Binding a greasy strip fenced by charge

Here is the chemical problem. The target offers a small patch of leucine, isoleucine and phenylalanine, which wants dry, greasy company. Around it stand lysines, an arginine and several glutamates, which want partners of opposite charge. A binder has to satisfy both at once, on neighboring loops.

The target is a bacterial polymerase nucleotidyl transferase domain-containing protein. The binder is an antibody Fv, with a heavy chain (HC) and a light chain (LC), each numbered straight along its own sequence. Everything here is computed, not measured: a model predicts each complex and judges the binding from it.

Target sequence: MNIDDIINFIKNNKKILKEQYGVVKIGIFGSFVKNNIKDDSDIDIVIEMDKESKTLHNFLELKRYLEKNLQREVDLGIESNLKQAVKKEIKSEIIYAY

Starting binder, our first template: VH: QVQLQESGPGLVKPSETLSLTCTVSGGSLIDNKYAWGWIRQPPGKGLEWIGSILGKDITYYNPSLKSRVTISVDTSKNQFSLKMNSMTAADTAVYYCARAKIGKSIRLGGRYYLSFDYWGQGTLVTVSS VL: QSALTQPPSVSGAPGQRVAISCTGSSANIGAGYPVHWYQQLPRTAPKLLIYGSSNRPSGVPDRFSGSQSGTSASLVITGLQPEDEADYFCQSLDGRQERSVFGTGTKVTVL

The two are predicted to dock like this:
């Protein structure tokens, strides 16, 4: 599995991500973007959710959905919740699927 | 070691707002592996979950309390807080803050769970004239 | 509905086995949300005893065990000790109400 597989999955399932989980923005960073993938590497994903969908239930069920379909652990974060230093560090490497 | 400590008034008048703060040491509040919760226990009674927060703004609240409760985070002080409006005598309880570890069950399709693995010592809040 | 159901009390003599049930619904335990157990000694904060239905944190004796089936869970204490006299609470998520739910609590008395 490579970054193109992840991006294609996200694009093919945009309706579900938006309608069931309220995802309005989703990007990939870390080892999958840097092409430094190891057998046990997590997929680093950053999202933004609409306000009404921003619940703990939806966040955890989204994480579960992504992991089941990508068959790998997902490190899921919300972009607006990141510390400014972390945002600056990953900003140049994030690949947004939408 | 993560430690949690509640602080705030022990006495609140009816109709006023309770404001409690939990100071966290030995770990960061902004960590997507943990949520941070408030639980209360009326004297001689069981535990009632009030609400929890993940990150800065992913909250969920006990539906019976939702209209009166706000949980917030101050990342600069590594603290999270509880505000509960319109206090009555029925709200007299020991109030605990706690960390909820997010885990994954392999059973039944990998459900995520929240277990409260670290608790503060609790603070008694009495609502009295 | 706002709480998982537990028996109010159970008792046993030292060395005996006691079991505490935790009954939920199709929205929580029955949906596969794991059950956690807490021990509360008198005048102390609750302590995590079992998480993820059957896992023990470090320092919890192996005489405590948990299980989950259908809409119910169970905490079993074997080799009952005087220090096990405490209140025990189960807890799970509820997917329909998007909340955390505690059980009603069980007092364990050691005779």
């Amino acid at each position: 599995m490579n970054i193109d597989d992840i991006i294609n999955f996200i694009k093919n399932n945009k309706k579900i991500l938006k309608e069931q989980y309220g995802v309005v923005k989703i990007g990939i960073f870390g080892s999958f973007v840097k092409n430094n993938i190891k057998d046990d590497s997590d997929i680093d994903i950053v999202i933004e959710m609409d306000k009404e969908s921003k619940t703990l239930h939806n966040f955890l069920e989204l994480k579960r959905y992504l992991e089941k379909n990508l068959q790998r652990e997902v490190d899921l974060g919300i972009e607006s919740n990141l510390k400014q230093a972390v945002k600056k560090e990953i900003k140049s490497e994030i690949i947004y699927a939408y | 070691q993560v430690q949690l400590q509640e602080s705030g008034p022990g006495l609140v008048k009816p109709s006023e707002t309770l404001s409690l703060t939990c100071t966290v040491s030995g770990g960061s509040l902004i960590d997507n592996k943990y949520a941070w919760g408030w639980i209360r226990q009326p004297p001689g009674k069981g535990l009632e979950w009030i609400g929890s927060i993940l990150g800065k703004d992913i909250t969920y609240y006990n539906p019976s309390l939702k209209s009166r409760v706000t949980i917030s985070v101050d990342t600069s002080k590594n603290q999270f807080s509880l505000k509960m409006n319109s206090m009555t005598a029925a709200d007299t309880a020991v109030y605990y803050c706690a960390r909820a570890k997010i885990g994954k069950s392999i059973r039944l399709g990998g459900r995520y769970y929240l277990s409260f693995d670290y608790w503060g010592q609790g603070t008694l809040v009495t609502v009295s004239s | 509905q706002s709480a998982l159901t537990q028996p109010p009390s159970v008792s046993g003599a030292p060395g005996q086995r006691v079991a505490i049930s935790c009954t939920g619904s199709s929205a929580n335990i029955g949906a596969g949300y794991p059950v956690h157990w807490y021990q509360q000694l008198p005048r102390t904060a609750p302590k995590l005893l079992i998480y993820g239905s059957s896992n023990r944190p470090s320092g919890v004796p192996d005489r405590f065990s948990g299980s989950q089936s259908g809409t119910s869970a169970s905490l079993v204490i074997t080799g009952l000790q005087p220090e096990d006299e405490a209140d025990y609470f189960c807890q799970s998520l509820d997917g329909r109400q998007e909340r955390s739910v505690f059980g009603t609590g069980t007092k364990v008395t050691v005779l």

On the target, the greasy patch is L56, F59, L60 and I78. K54, K63 and R64 bring positive charge, and E61, E67 and E73 negative. In the starting model, CDR-H2 and CDR-H3 do most of the work, while the light chain sits near target H57.

1. Round 1 takes three CDR-H2 substitutions, HC K56N, D57Q and T59H. On the binder: predicted binding down vs. the template, which stays. Before, K56 packs against target N81, while D57 forms a salt bridge with target K54 and hydrogen-bonds to N81. Afterward N56 only grazes N81, and Q57 keeps a hydrogen bond to K54 but no salt bridge. H59 makes the same faint contacts as T59. A likely factor is that glutamine has no charge to offer a lysine.

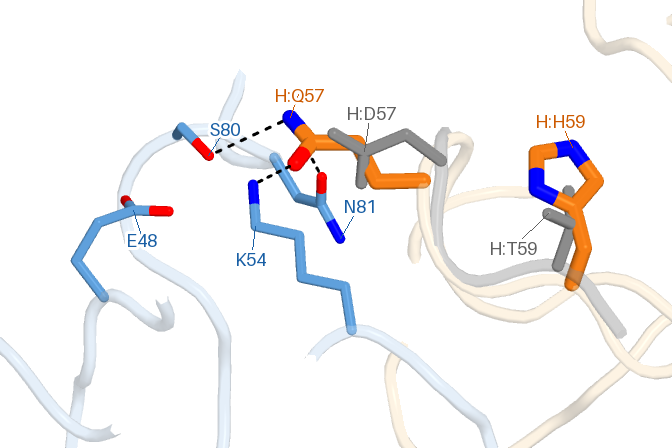
HC D57Q and T59H near target K54, N81, E48 and S80, with old side chains gray, new ones orange and target residues blue. Only one of the repeated predictions is pictured each time, with dashes for its possible hydrogen bonds; the text follows the consensus of the predictions, so the two can differ.

2. Round 2 pairs HC L108W, in CDR-H3, with LC L93F and G95V, in CDR-L3. Under these substitutions, the interface with the target is predicted to become stronger, and the trio becomes the new template. L93 has no steady contact, whereas F93 packs on target H57. V95 loses a faint touch on H57, LC E98 stops packing there, and W108 reaches nothing, as L108 did. An aromatic ring beside a histidine ring may help, though the three changes arrive together.

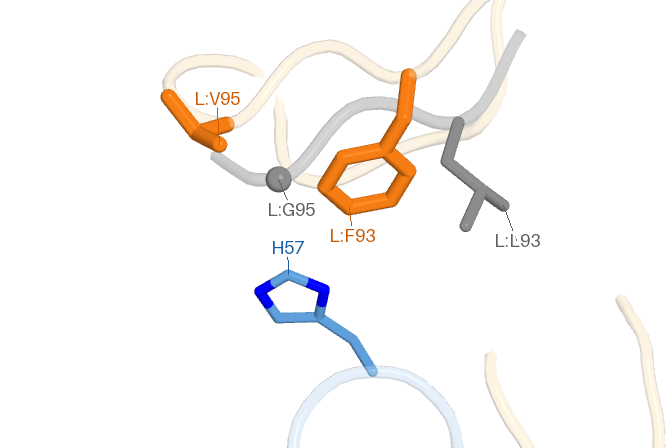
LC L93F and G95V beside target H57.

3. Round 3 tries HC R111S in CDR-H3, LC Y33N in CDR-L1 and LC Q97R in CDR-L3. Basically, this set pushes predicted binding sharply downward, so the template holds. R111 pairs with target E61 and lies along R64, despite the like charge there. Y33 lightly touches H57 and E61, and Q97 touches nothing steadily. The model cannot place the variant reliably, so its new contacts are unknown. Serine's lack of charge, which rules out a salt bridge to E61, is one plausible cause.

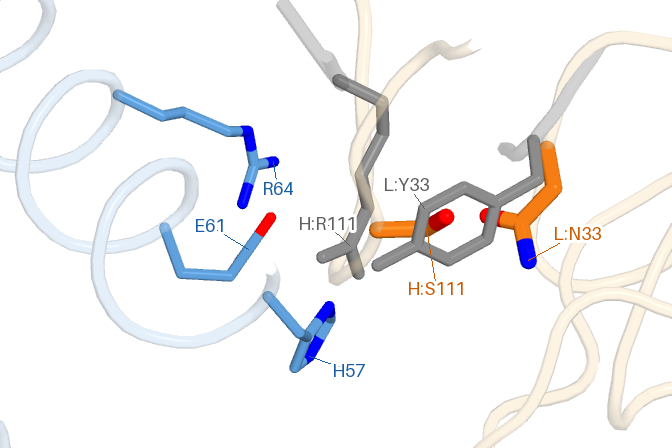
HC R111S and LC Y33N near target H57, E61 and R64, with the variant laid onto the earlier design's pose.

4. Round 4 combines HC L114H in CDR-H3 with LC F93Y in CDR-L3. On the binder: predicted binding far down vs. the template, which we keep. L114 packs on target L56, and F93 on H57. No trustworthy pose emerges for the variant, so we can't say what H114 and Y93 do. Histidine is more polar than leucine and probably suits L56 less well, but the two changes can't be separated.

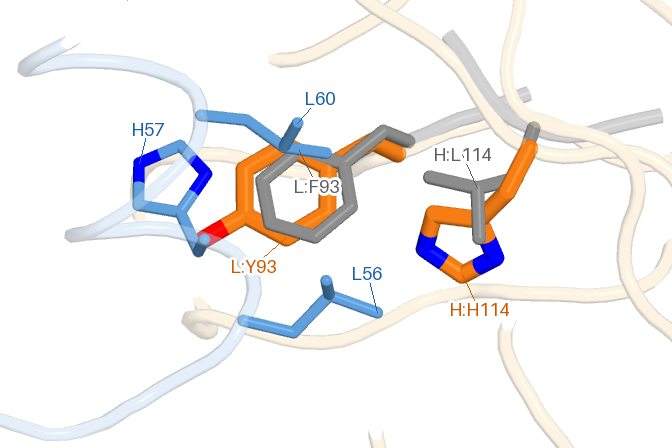
HC L114H and LC F93Y near target L56, H57 and L60.

5. Round 5 stays in CDR-H2 with HC D57E and I58A. Under this pair, the interface with the target is predicted to become much weaker, and the template is unchanged. E57 keeps the salt bridge to target K54 but loses the hydrogen bond to N81. I58 covers K54, T55, L56, F59 and I78; A58 reaches only K54 and T55. Elsewhere, N32 loses its bond to D75, and R111 its pairing with E61. Alanine is probably too small to fill the greasy pocket.

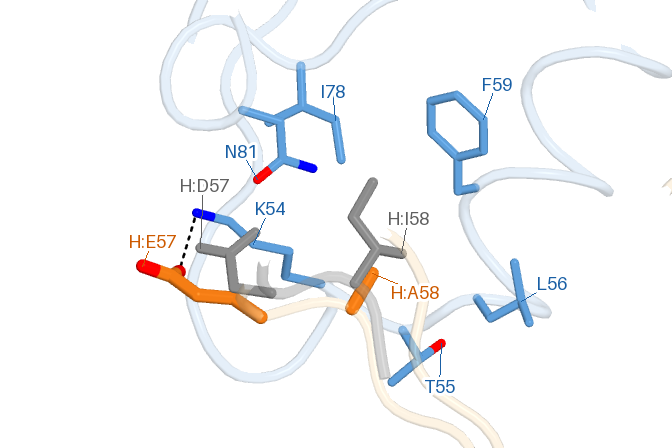
HC D57E and I58A near target K54, T55, L56, F59, I78 and N81.

6. Round 6 makes HC W108F in CDR-H3 and LC R96S in CDR-L3. Basically, the pair pushes predicted binding upward, and both substitutions go into the template. The contacts don't really tell us why. F108 just brushes target R64 where W108 has no steady contact, position 96 is silent before and after, and HC N32 even loses a hydrogen bond to D75.

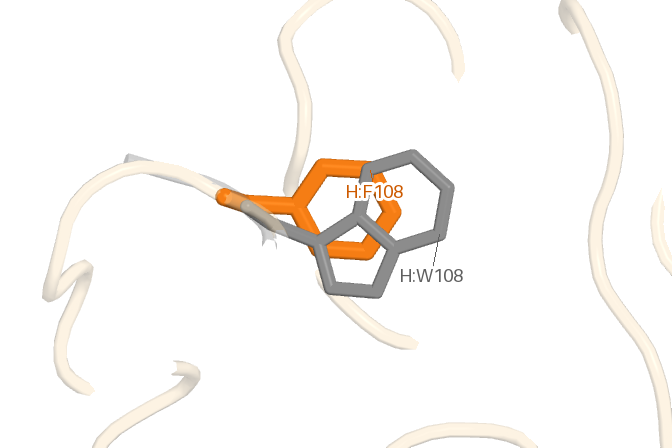
HC W108F, with no target residue close enough to be drawn.

7. Round 7 puts HC F108V and Y112L into CDR-H3. On the binder: predicted binding far down vs. the template, which stands. Y112 packs on target L60, K63, R64 and E67, and hydrogen-bonds to K63 and E67. L112 still covers the first three but drops E67 and both hydrogen bonds. V108 loses the brush with R64. N32 gains bonds to D75 and the L76 backbone, yet the prediction still falls. Leucine's side chain cannot hydrogen-bond, which probably matters here.

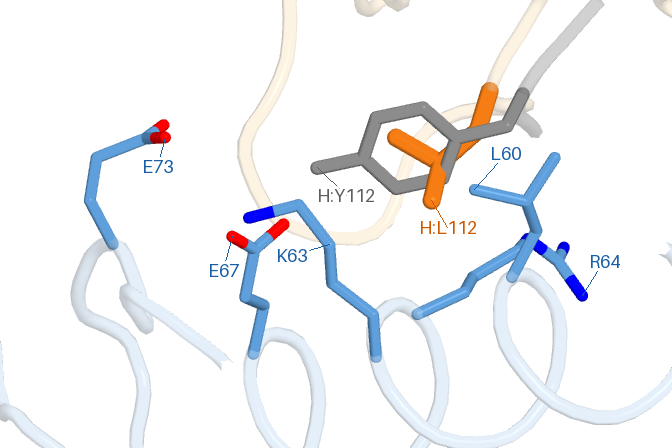
HC Y112L near target L60, K63, R64, E67 and E73.

8. Round 8 brings HC D57H and I58N in CDR-H2, with Y112F in CDR-H3. Under this trio, the interface with the target is predicted to become much weaker, so nothing carries over. In the template, D57 holds target K54 and N81, I58 fills the patch around L56, F59 and I78, and Y112 bonds to K63 and E67. The variant's pose is too uncertain to read. Phenylalanine is tyrosine without the hydroxyl, so those last bonds are presumably forfeited, but any of the three could be to blame.

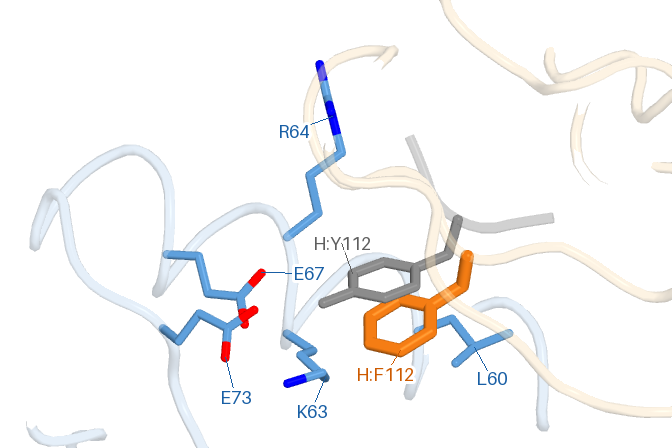
HC Y112F near target L60, K63, R64, E67 and E73.

9. Round 9 tests HC S52T in CDR-H2 and LC F93L in CDR-L3. Basically, the pair pushes predicted binding downward, and the template remains. T52 grazes target L56 just as S52 does. L93, though, gives up the packing on H57 that F93 provides. HC Y112 also stops packing on E67, while N32 gains a bond to the L76 backbone. Leucine is greasy but not aromatic, and that may be what H57 misses.

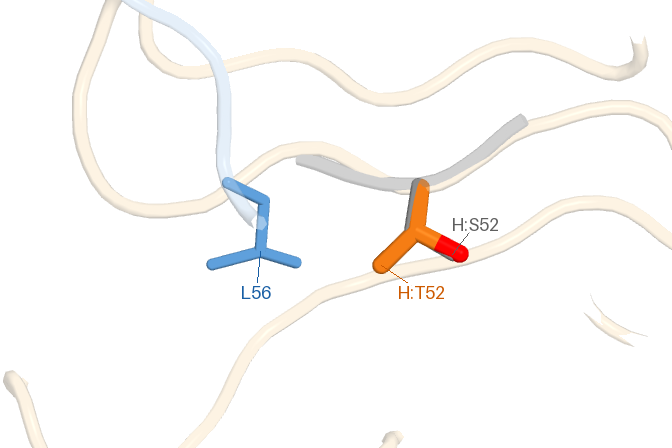
HC S52T near target L56.

10. Round 10 changes HC G109Y and R111G in CDR-H3, plus LC Y33E in CDR-L1. On the binder: predicted binding far down vs. the template, so we go back to it. G109 gives a backbone hydrogen bond to target R64, R111 pairs with E61 and packs on R64, and Y33 packs on H57. What replaces these is unclear, because the model finds no dependable pose. Glycine has no side chain to meet E61 or R64, a likely part of the loss.

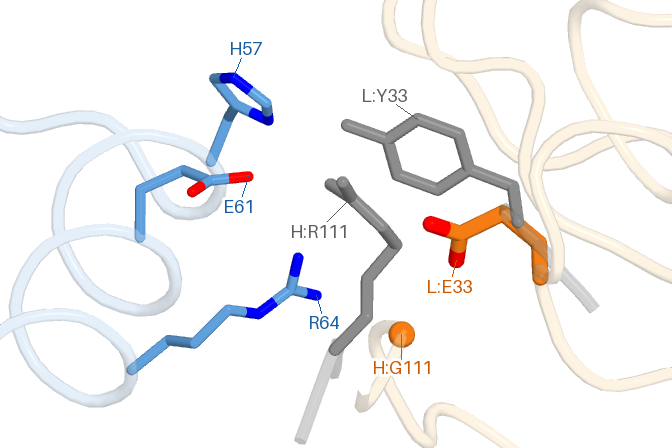
HC R111G and LC Y33E near target H57, E61 and R64.

11. Round 11 is all light chain: LC S53G in CDR-L2, with F93L and E98D in CDR-L3. Under these, the interface with the target is predicted to become weaker, and the template stays put. Position 53 touches nothing either way. L93 loses H57, and D98 offers it only a faint touch. On the heavy chain, R111 loses its salt bridge to E61, while N32 gains a bond to D75. The missing aromatic ring at 93 is again a reasonable suspect, not a proven one.

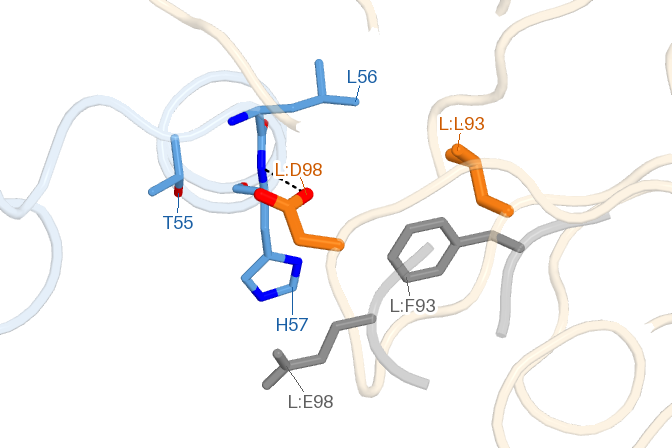
LC F93L and E98D near target T55, L56 and H57, with the old binder laid onto the new pose.

12. Round 12 places three glutamates: HC L54E and I58E in CDR-H2, and R111E in CDR-H3. Basically, they push predicted binding sharply downward, and none is kept. L54 packs on target L56 and F59, I58 on T55, L56, F59 and I78, and R111 pairs with E61. The variant has no reliable pose. Burying negative charge against a greasy patch is usually costly, which fits the result.

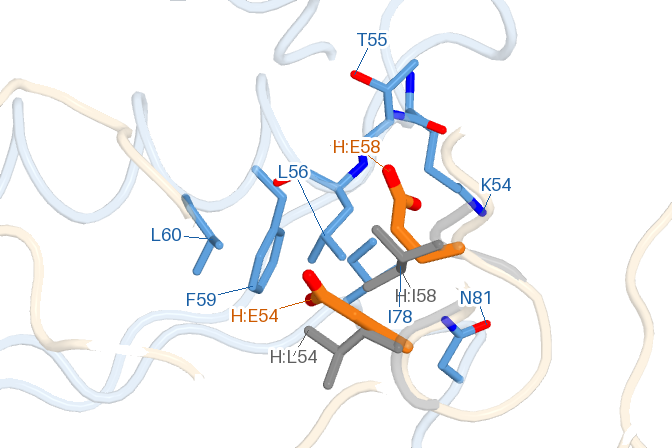
HC L54E and I58E near target K54, T55, L56, F59, L60, I78 and N81, with the variant laid onto the earlier design's pose.

13. Round 13 takes HC D31S in CDR-H1, D57E in CDR-H2 and I102L in CDR-H3. On the binder: predicted binding far down vs. the template, which survives. E57 keeps the salt bridge to target K54 but trades its N81 hydrogen bond for one to S80, and now sits close to E48. L102 packs on L60 as I102 does, and position 31 is silent. HC K104 loses its salt bridge to E73. Two like charges, E57 and E48, probably repel.

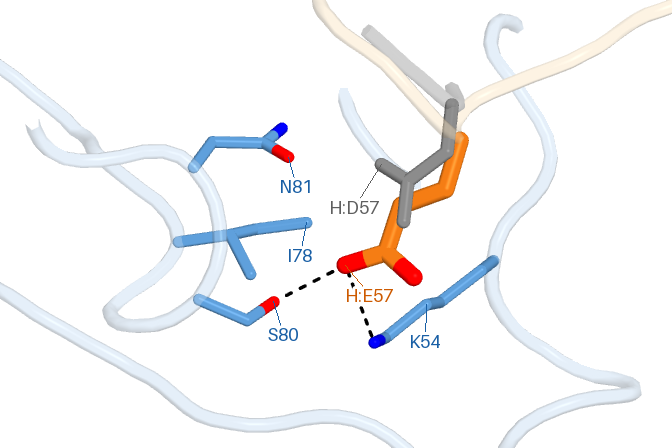
HC D57E near target K54, I78, S80 and N81.

14. Round 14 pairs HC D57E with T59Y, both in CDR-H2. Under this pair, the interface with the target is predicted to become weaker, and the template is kept. E57 holds target K54, packs on N81 and moves its hydrogen bond to S80. Y59 keeps the backbone-to-backbone bond with L56 that T59 makes. Glutamate is longer than aspartate, so the charge survives but the fit may not.

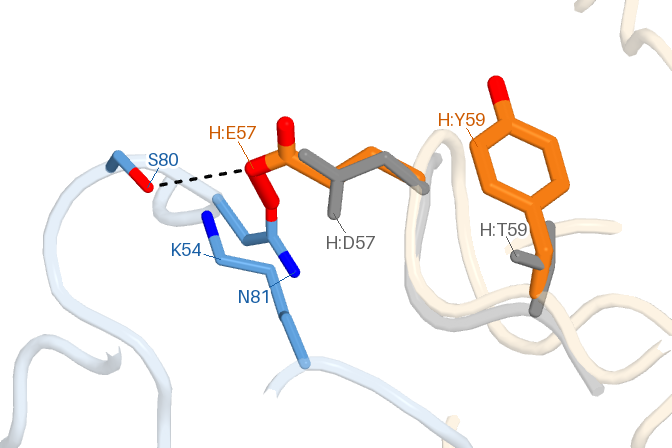
HC D57E and T59Y near target K54, S80 and N81.

15. Round 15 tries HC F108V and G109Q, neighbors in CDR-H3. Basically, they push predicted binding downward, so the template continues. V108 loses the light touch on target R64, while Q109 keeps the backbone hydrogen bond to it. HC K104 loses its salt bridge to E73. That lost charge pair may contribute, but the contacts don't say which substitution is responsible.

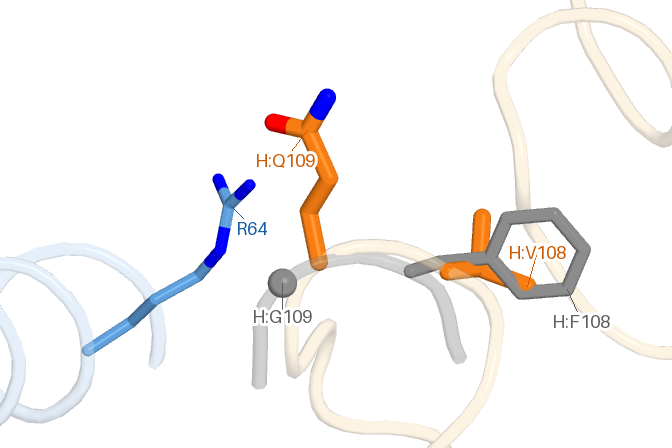
HC F108V and G109Q near target R64.

16. Round 16 makes HC L54I and D57F in CDR-H2. On the binder: predicted binding far down vs. the template, which is retained. I54 still packs on target L56 but loses F59. F57 packs on S80, giving up the salt bridge to K54 and the hydrogen bond to N81. Phenylalanine carries no charge to answer the lysine, a probable factor.

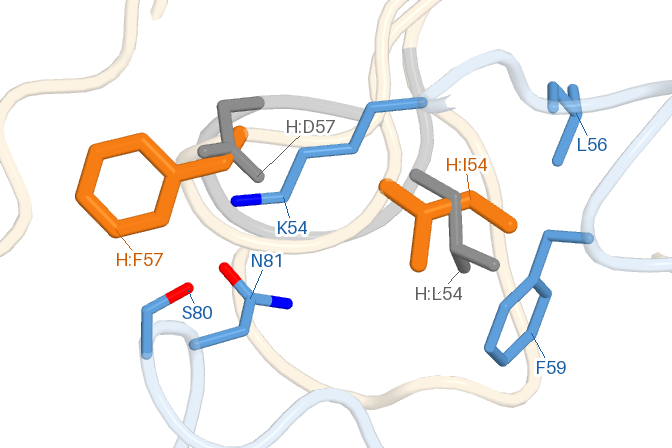
HC L54I and D57F near target K54, L56, F59, S80 and N81.

17. Round 17 joins HC K56I in CDR-H2 to F116L in CDR-H3. Under this pair, the interface with the target is predicted to become stronger, and both changes enter the template. K56 barely meets target N81, while I56 packs on it. Position 116 has no steady contact before or after. D57 now packs on K54 as well, N32 bonds to D75, and LC E98 packs on H57, though HC Y60 loses T55 and H57. The firmer contact at 56 may help, but F116L can't be ruled out as a contributor.

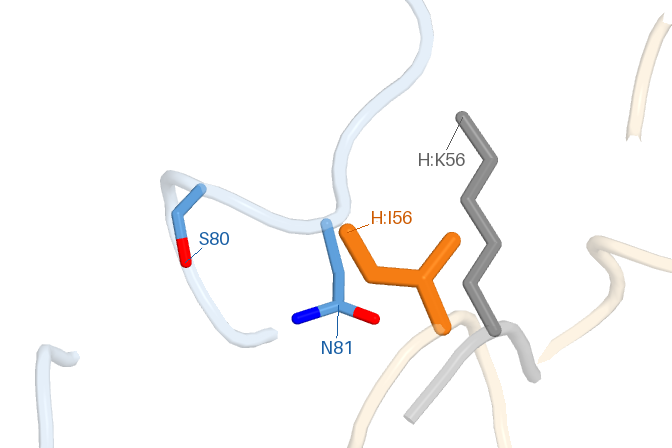
HC K56I near target S80 and N81.

That template is the overall best, and its predicted binding is far better than the starting binder's. It carries HC K56I, L108F and F116L, with LC L93F, G95V and R96S.

Final binder: VH: QVQLQESGPGLVKPSETLSLTCTVSGGSLIDNKYAWGWIRQPPGKGLEWIGSILGIDITYYNPSLKSRVTISVDTSKNQFSLKMNSMTAADTAVYYCARAKIGKSIRFGGRYYLSLDYWGQGTLVTVSS VL: QSALTQPPSVSGAPGQRVAISCTGSSANIGAGYPVHWYQQLPRTAPKLLIYGSSNRPSGVPDRFSGSQSGTSASLVITGLQPEDEADYFCQSFDVSQERSVFGTGTKVTVL

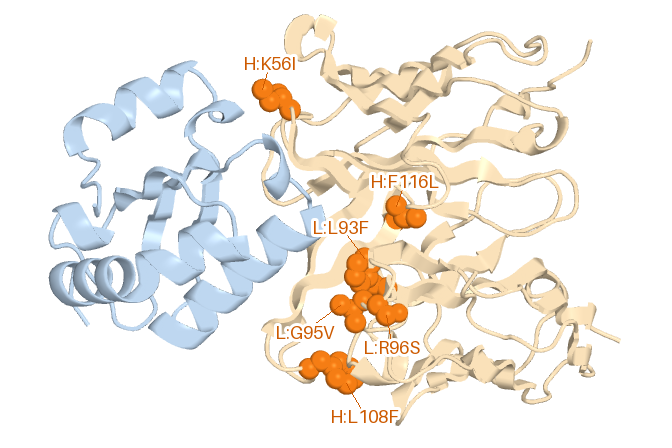
The whole final complex, target pale blue and binder pale orange, with the side chains that differ from the start as orange spheres.

So what does this target want from a binder? The predictions favor greasy side chains over the patch: HC L54, I58 and L114 around target L56, and I102 on L60. At 58, alanine, asparagine and glutamate all sit in steeply losing sets, so size and greasiness both seem to count.

Beside the patch, they favor a short acid at HC 57, facing K54 and N81. Glutamine, histidine and phenylalanine lose there, and so does glutamate, which keeps the charge. At HC 112, tyrosine looks worth keeping for both its packing and its hydrogen bonds. At HC 111, serine, glycine and glutamate all fare badly. Arginine's value may lie partly in packing on R64, since the final model shows no salt bridge to E61.

For H57, phenylalanine at LC 93 is favored over leucine and, less certainly, tyrosine. Avoid acids against the greasy patch, and avoid trimming its large side chains. Hold all of this with some doubt: every round changes at least two positions, so no single substitution is tested alone.